The target is a BON domain-containing protein from an Armatimonadota bacterium.

Target sequence: MVGGTAMAAEDKEIMRLVHREFAKRPIEASRLAVYASRGVVYLHGQISILRGHDINLKEELETVITILKQRTGIRDVINQVTLR

Starting antibody Fv, numbered sequentially along each chain: VH: QVQLQQSDAELVKPGASVKISCKASGYTFTDDKMHWAKQKPEQGLEWIGYIDPENGDTKYNEKFKGKATLTADKSSSTAYMQLNSLTSEDSAVYFCKRQGPKHWGQGTTLTVSS VL: DIQMTQSPASLSVSVGETVTITCRASENIKKAVAWYQQKQGKSPQLLVYAANLLKDGVPSRFSGSGSGTQYSLKINSLQSEDFGSYYCQHKNGDTSTFGGGTRLEIK

Here is the predicted structure of the unmutated complex.
């Protein structure tokens, strides 16, 4: 059966954008789970501070979320990430 | 928003002790370590140590072990640094700093003078 | 422990000039460096972190760069409000290490 639901191209592009924004930051995000649906971004999983960096992880995450909410095509970001 | 309000400047005599306070607001006090730093006039910044307000754990720069004692009071969202056996070398501005680079207290000037 | 060697210690320049301040780490610190500006009588203010990330609200004439052991803060087209002291910082495990500072003075 081939008729499974495929992710829309716009949602896949949004998910790549989200991963790129996290990758710009000193955040260890290998356990971050991201999905997007109809312009809403859902963040799950875990993040931690990249070793050796002096950041406040909660503030850094809020900065990323703020940046994402300002992007064309993103209506909202739902944050369910565990900070480790 | 986030504010770290430090206690007023102190003028003290050699041999005395002083306790500098840092009252936090605008975030959950127990979520983040509180760091302290020393800056002598026309000299660089030296890290003193931190306290984790959640559990009271501390870490000190070896240079400041025995000189500084860090404590925190969860109920008042206030961190404290006590400096003992004061000498003129302890005259400096002392800063508290929330974990991460962005939020510093305004500084407390300590003058140790006969 | 990681040592942070900052240069120059002081610099006398005119408004409109371009300034570069450097920090060298004793080992590879993988871009874990922050840059601060400090005005006399004030607390340090963050300019750049993670070597090249500009803090929100910092003018774009400030930029950070570097990798490995060599890092720089650049100020293009210096403005009168840019005079003061500048510090680099690296977190060394649970401890923090600052460079010796650079005093930027008006010529």
């Amino acid at each position: 059966m081939v008729g499974g639901t495929a992710m829309a191209a716009e949602d896949k592009e949004i998910m790549r954008l989200v991963h790129r924004e996290f990758a710009k930051r000193p955040i260890e995000a290998s356990r971050l789970a991201v999905y997007a649906s109809r312009g809403v971004v859902y963040l799950h999983g875990q993040i931690s501070i990249l070793r050796g960096h002096d950041i406040n992880l909660k503030e850094e995450l809020e900065t990323v979320i703020t940046i994402l909410k300002q992007r064309t095509g993103i209506r909202d970001v739902i944050n369910q990430v565990t900070l480790r | 928003q986030v504010q770290l309000q430090q206690s007023d400047a102190e003028l003290v005599k050699p041999g005395a002790s002083v306790k500098i306070s840092c009252k936090a607001s605008g975030y959950t006090f127990t979520d983040d370590k509180m760091h302290w730093a020393k800056q002598k006039p026309e000299q660089g910044l030296e890290w003193i140590g931190y306290i984790d307000p959640e559990n009271g754990d501390t870490k000190y720069n070896e240079k400041f072990k025995g000189k500084a004692t860090l404590t925190a009071d969860k109920s008042s969202s206030t961190a404290y640094m006590q400096l003992n056996s004061l000498t003129s070398e302890d005259s400096a501005v002392y800063f508290c700093k929330r974990q991460g680079p962005k939020h510093w207290g305004q500084g407390t000037t300590l003058t140790v003078s006969s | 422990d990681i040592q942070m060697t900052q240069s120059p210690a002081s610099l006398s320049v005119s408004v409109g000039e371009t300034v570069t301040i450097t920090c060298r780490a004793s080992e590879n610190i993988k871009k874990a460096v922050a840059w601060y500006q400090q005005k006399q009588g004030k607390s340090p203010q963050l300019l750049v972190y993670a070597a090249n990330l500009l803090k929100d609200g910092v003018p774009s004439r400030f930029s950070g760069s570097g990798s490995g052991t060599q890092y720089s803060l650049k100020i293009n087209s210096l403005q009168s409000e840019d005079f003061g002291s500048y510090y680099c910082q690296h977190k060394n495990g649970d401890t923090s290490t600052f460079g010796g500072g650079t005093r930027l003075e008006i010529k």

Every structure and binding outcome here is computed, and none is measured.

What is the verdict on light Ala50→Leu + Asn92→Ser, in CDR-L2 and CDR-L3? The starting design has no reliable pose, so neither old residue has known contacts. The pair is predicted to be detrimental. The mutant cannot be placed either, leaving the loss unexplained.

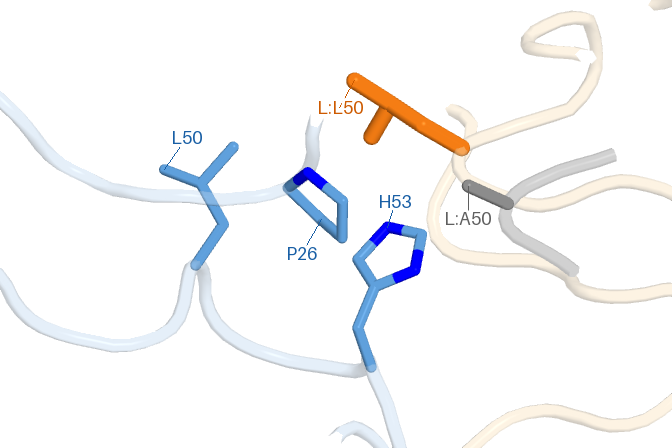
Light Ala50→Leu with target Pro26, Leu50 and His53; close-ups show old side chains gray, new ones orange and target residues blue. These views use one predicted model apiece and draw its polar contacts as dashes; the text follows the consensus of the predictions, so the two can differ.

Does heavy Gly100→Phe + light Leu53→Glu, at equally unplaced positions in CDR-H3 and CDR-L2, strengthen binding? No, predicted binding gets weaker. The added ring and negative charge yield no dependable pose to interpret.

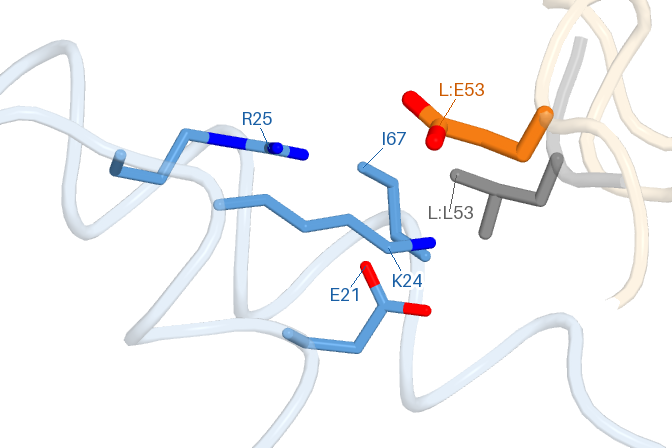
Light Leu53→Glu with target Glu21, Lys24, Arg25 and Ile67, the old binder overlaid.

True or false: heavy Gly100→Phe + light Leu53→Val, which keeps the latter position hydrophobic, changes binding very little. False; predicted binding deteriorates. Without trustworthy contacts, neither substitution can be singled out.

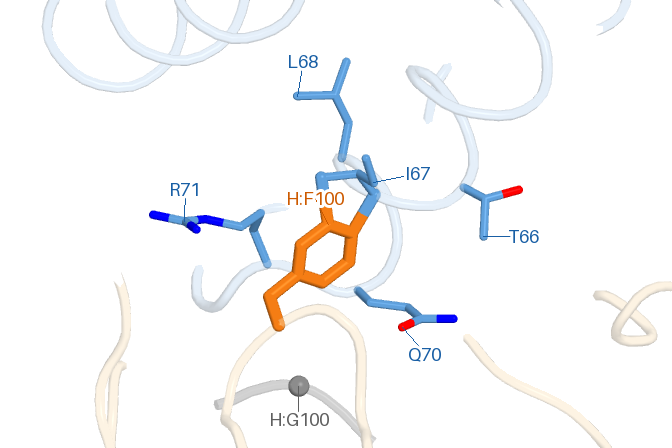
Heavy Gly100→Phe with target Thr66, Ile67, Leu68, Gln70 and Arg71, the old binder overlaid.

How does heavy Asp32→Ser + light Leu53→Val fare, removing a CDR-H1 charge with no known partner? It is predicted to be detrimental. The pose stays uncertain, and the starting design remains the running best.

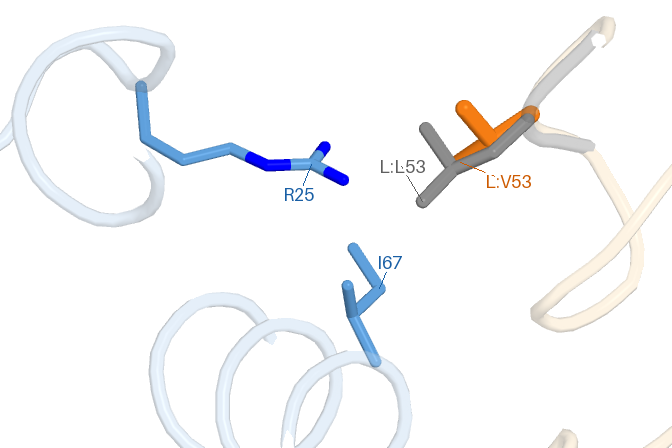
Light Leu53→Val with target Arg25 and Ile67, the old binder overlaid.

Does light Ala50→Leu + Lys91→Leu, replacing unplaced residues in CDR-L2 and CDR-L3, strengthen the hold? Yes, predicted binding is far stronger, and this becomes the running best. Light Leu50 nestles against target Arg25, Pro26 and Ile55, while light Leu91 rests on target Asp54 and hydrogen-bonds to it, backbone to backbone. Both probably bury nonpolar surface against these loops. Leu50 did not suffice alongside Ser92, hinting that position 91 matters.

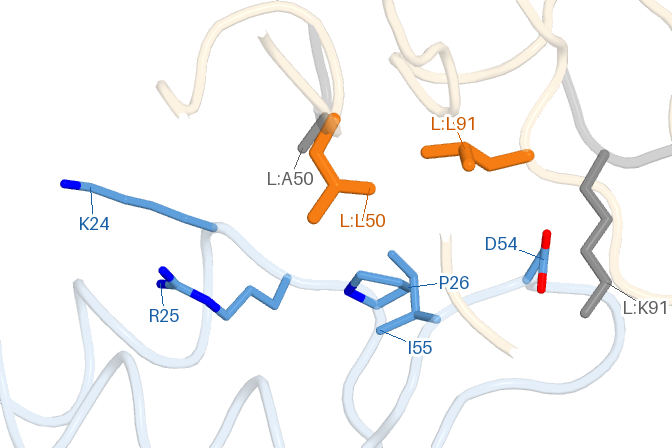
Light Lys91→Leu + Ala50→Leu with target Lys24, Arg25, Pro26, Asp54 and Ile55, the old binder overlaid.

True or false: light Leu50→Ile + Gly93→Ile makes little difference. Leu50 lies against target Arg25, Pro26 and Ile55, and Gly93 in CDR-L3 shares a backbone hydrogen bond with target Gly52. False; predicted binding improves, and both substitutions carry forward. Light Ile93 keeps that bond and adds packing against target Gly52 and Asp54, while light Asn92 now bonds to the Gly52 backbone. These gains may outweigh light Ile50 losing touch with target Arg25.

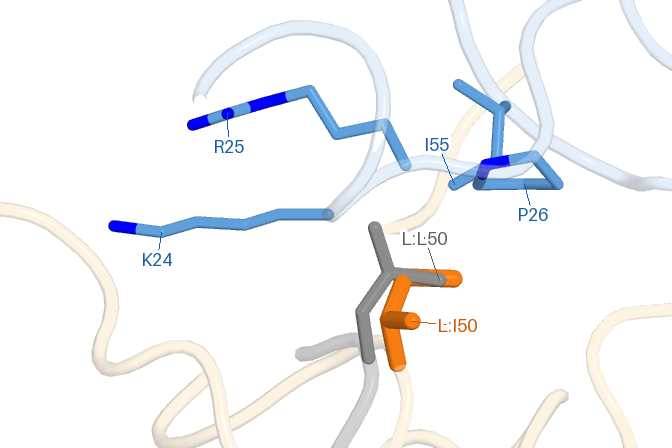
Light Leu50→Ile with target Lys24, Arg25, Pro26 and Ile55.

What is the verdict on light Leu53→Glu + Ile93→Asn? Leu53 leans on target Lys24 and Arg25, and Ile93 on target Gly52 and Asp54. The prediction is strongly detrimental. Light Glu53 forms a salt bridge with target Arg25 and light Ala32 meets target His53, but light Asn93 loses the backbone bond and only grazes its loop. Heavy Arg98 also loses packing, and heavy His103 a hydrogen bond, with target Glu59, while light Ile50 leaves target Ile55. The new charge pair apparently cannot repay this wider loosening.

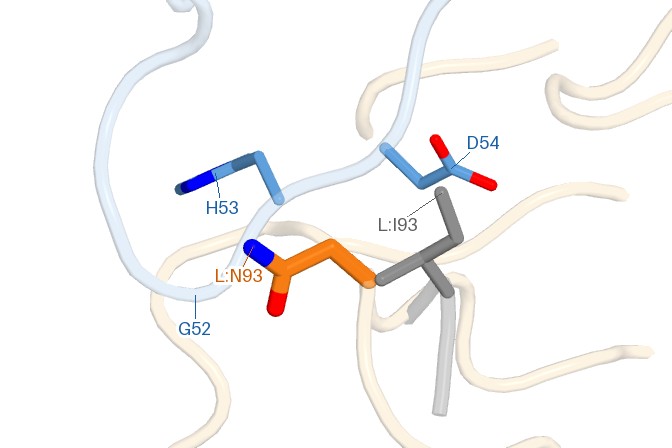
Light Ile93→Asn with target Gly52, His53 and Asp54.

Does light Leu91→Ile + Asn92→Ser strengthen binding? The old residues hydrogen-bond to the backbones of target Asp54 and Gly52, respectively. No, predicted binding is far weaker, and no reliable pose remains. Isoleucine branches next to the backbone and might disturb its pairing, though the serine could also contribute.

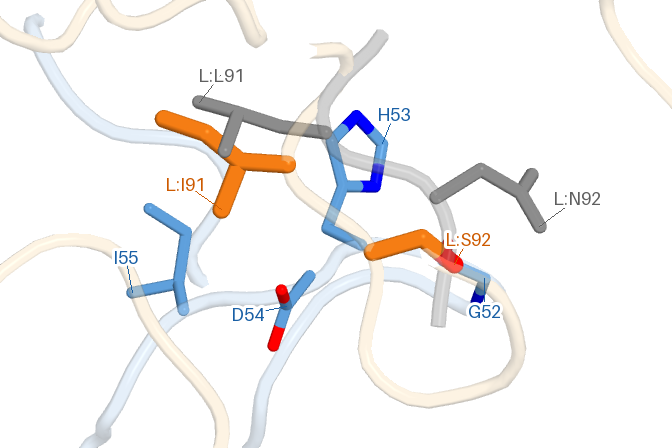
Light Leu91→Ile + Asn92→Ser with target Gly52, His53, Asp54 and Ile55, overlaid on the earlier pose.

True or false: heavy Asp31→Arg + Gln99→Asn leaves binding much the same. Asp31 in CDR-H1 brushes target Lys58, while Gln99 in CDR-H3 bonds to the target Ile55 backbone and, through its own backbone, to target Asn56. False; predicted binding deteriorates sharply, and the pose becomes uncertain. The shorter asparagine may not reach, and arginine may repel target Lys58.

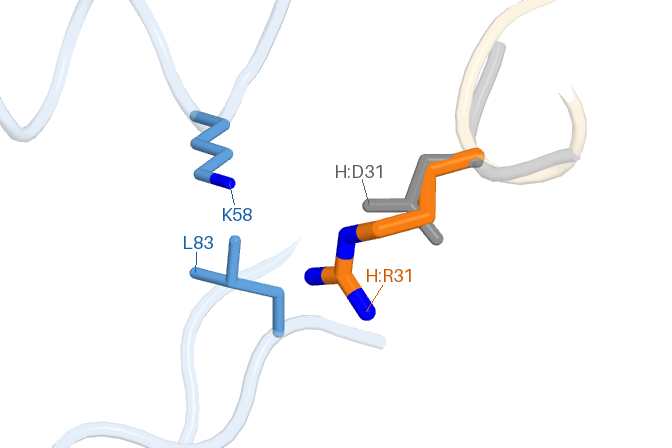
Heavy Asp31→Arg with target Lys58 and Leu83, overlaid on the earlier pose.

How does heavy Gly100→Lys + Lys102→Tyr fare? In CDR-H3, the Gly100 backbone bonds to target Asp54, and Lys102 forms a salt bridge with target Glu60 on a helix. It is predicted to be very detrimental, with no credible pose. Tyrosine cannot supply that charge, and position 100 may lack room for a side chain.

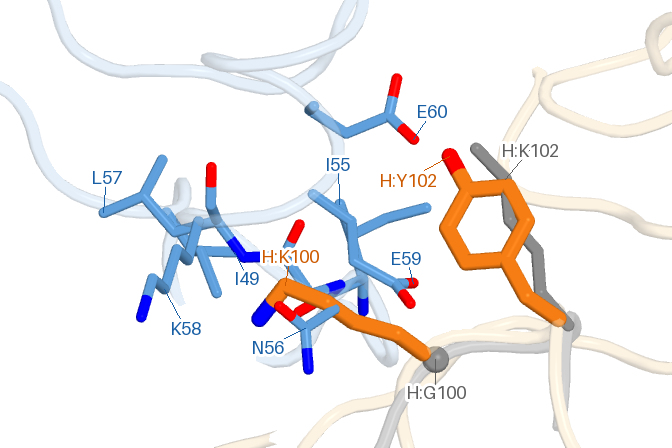
Heavy Gly100→Lys + Lys102→Tyr with target Ile49 and Ile55 through Glu60, overlaid on the earlier pose.

Does heavy Asp31→Thr + Pro101→Ile tighten the hold? Asp31 only skims target Lys58, and Pro101 in CDR-H3 skims target Asp54 and Ile55. No, predicted binding gets much weaker, and the mutant cannot be placed reliably. Such faint contacts explain little, but proline's rigid ring may shape the loop for its neighbors.

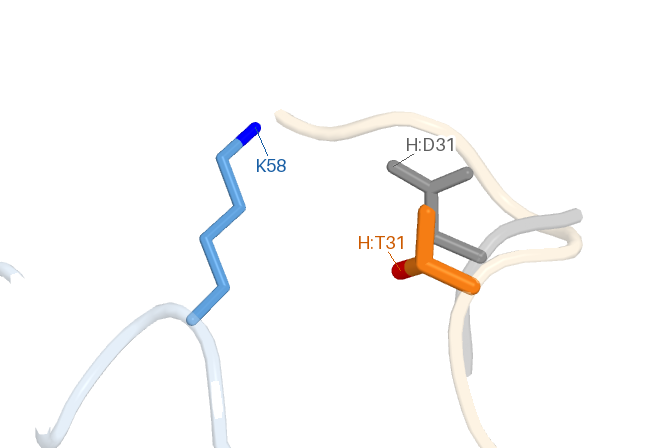
Heavy Asp31→Thr with target Lys58, overlaid on the earlier pose.

True or false: light Leu91→Tyr + Asn92→Ser, replacing residues bonded to the target Asp54 and Gly52 backbones, changes little. False; predicted binding falls steeply, without a dependable pose. The aromatic ring may fit poorly here, but as in the Ile91 mutant, the accompanying serine clouds the cause.

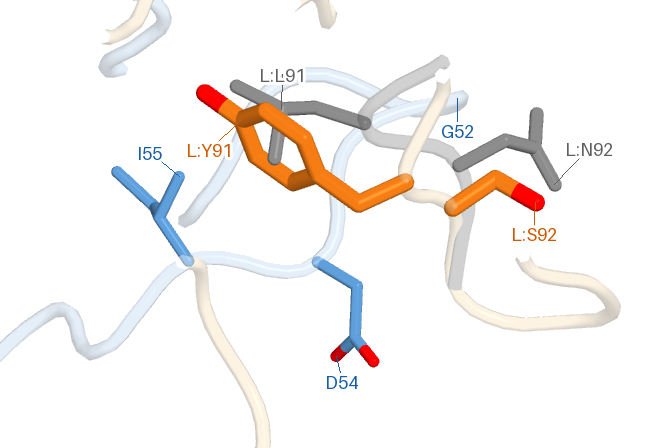
Light Leu91→Tyr + Asn92→Ser with target Gly52, Asp54 and Ile55.

What is the verdict on light Ala32→Thr + Ile93→His? Ala32 in CDR-L1 grazes target His53, while Ile93 bonds to target Gly52 and covers it and Asp54. The pair is predicted to be highly detrimental, leaving the pose unresolved. Histidine, like asparagine, may be a poor stand-in for aliphatic packing, or threonine may crowd target His53.

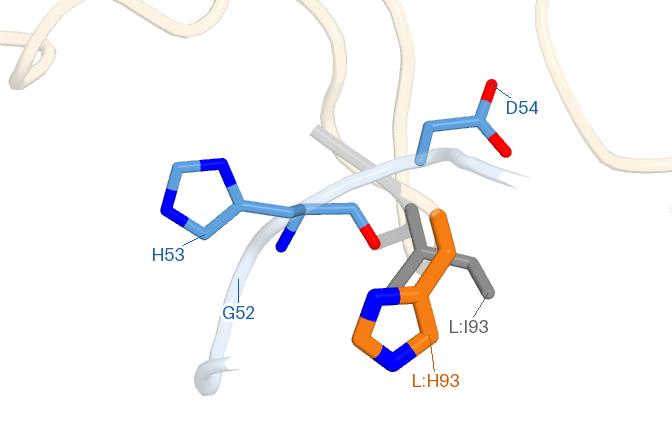
Light Ile93→His with target Gly52, His53 and Asp54.

Does light Ile50→Leu + Asn92→Ser strengthen binding? Ile50 contacts target Pro26 and Ile55, and Asn92 bonds to the target Gly52 backbone. Yes, predicted binding improves, making this the running best. Light Leu50 regains target Arg25, a plausible source of the gain, while light Ser92 gives up the bond and merely brushes target Gly52 and Asp54. Serine's acceptability here suggests that position 91 drove the losses with Ile91 and Tyr91.

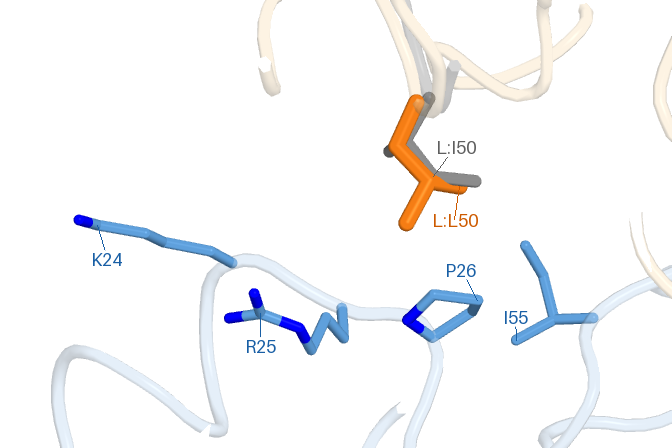
Light Ile50→Leu with target Lys24, Arg25, Pro26 and Ile55.

True or false: light Val33→Leu + Ile93→Leu changes binding very little. Val33 in CDR-L1 has no lasting target contact, while Ile93 sits against target Gly52 and Asp54. True; predicted binding is about the same, so the running best stays. Light Leu33 also makes no steady contact. Light Leu93 preserves the backbone bond and packing and reaches target His53, while heavy His35 gains packing and a hydrogen bond with target Asp54. Either aliphatic side chain seems to serve at 93, and extra contacts need not bring a gain.

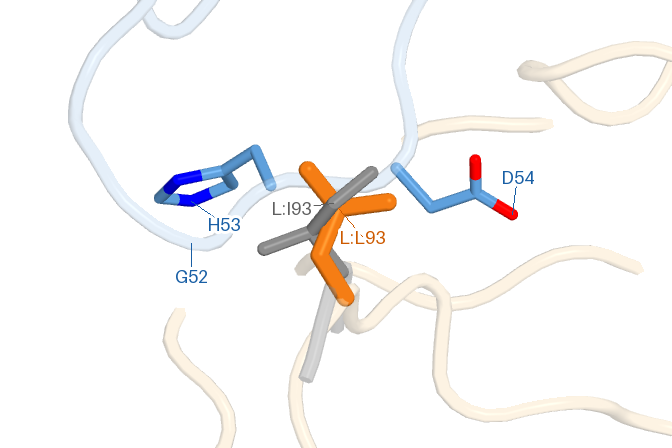
Light Ile93→Leu with target Gly52, His53 and Asp54.

How does heavy Lys97→Arg + Pro101→Phe fare? Lys97 in CDR-H3 forms a salt bridge with target Asp54, and Pro101 lightly touches target Asp54 and Ile55. It is predicted to be strongly detrimental. Heavy Arg97 keeps the bridge and heavy Phe101 presses against both target residues, yet heavy Lys102 loses its hydrogen bond to target Thr63. The contacts hardly explain so large a drop, although losing proline may again distort the loop.

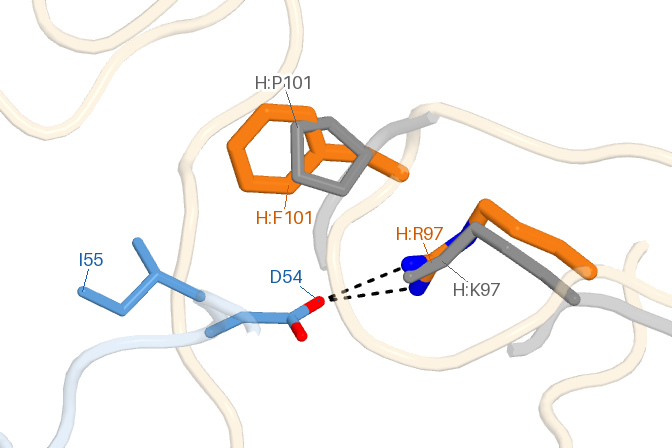
Heavy Pro101→Phe + Lys97→Arg with target Asp54 and Ile55.

The overall best carries light Ala50→Leu + Lys91→Leu + Asn92→Ser + Gly93→Ile. It is predicted to bind far better than the start, with moderate confidence in its interface.

Final sequence: VH: QVQLQQSDAELVKPGASVKISCKASGYTFTDDKMHWAKQKPEQGLEWIGYIDPENGDTKYNEKFKGKATLTADKSSSTAYMQLNSLTSEDSAVYFCKRQGPKHWGQGTTLTVSS VL: DIQMTQSPASLSVSVGETVTITCRASENIKKAVAWYQQKQGKSPQLLVYLANLLKDGVPSRFSGSGSGTQYSLKINSLQSEDFGSYYCQHLSIDTSTFGGGTRLEIK

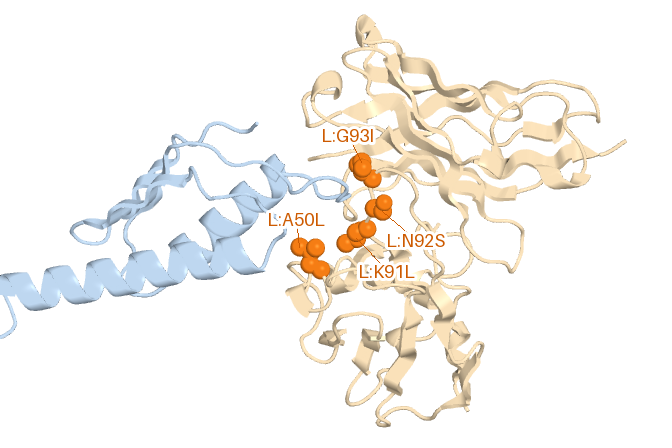
The final complex, with the target pale blue, the binder pale orange and side chains that differ from the start as orange spheres.

Against this target, the predictions favor aliphatic light-chain side chains on the loops. Light Leu50 and Leu53 cover the patch formed by target Lys24, Arg25, Pro26 and Ile55. Light Leu91 pairs its backbone with target Asp54, and isoleucine or leucine at light 93 does so with target Gly52.

They also favor the original CDR-H3 and its positive charges: heavy Lys97, Arg98 and Lys102 meet target Asp54, Glu59 and Glu60, respectively. Hydrogen bonds from heavy Asp32, Gln99, Gly100 and His103, and from light Tyr49, further secure the target's Asp54–Asn56 loop and adjoining helix.

The substitutions to avoid, though each was tried only in a pair, are isoleucine or tyrosine at light 91, asparagine or histidine at light 93, glutamate or valine at light 53, and changes to CDR-H3, including larger residues in place of heavy Gly100 or Pro101.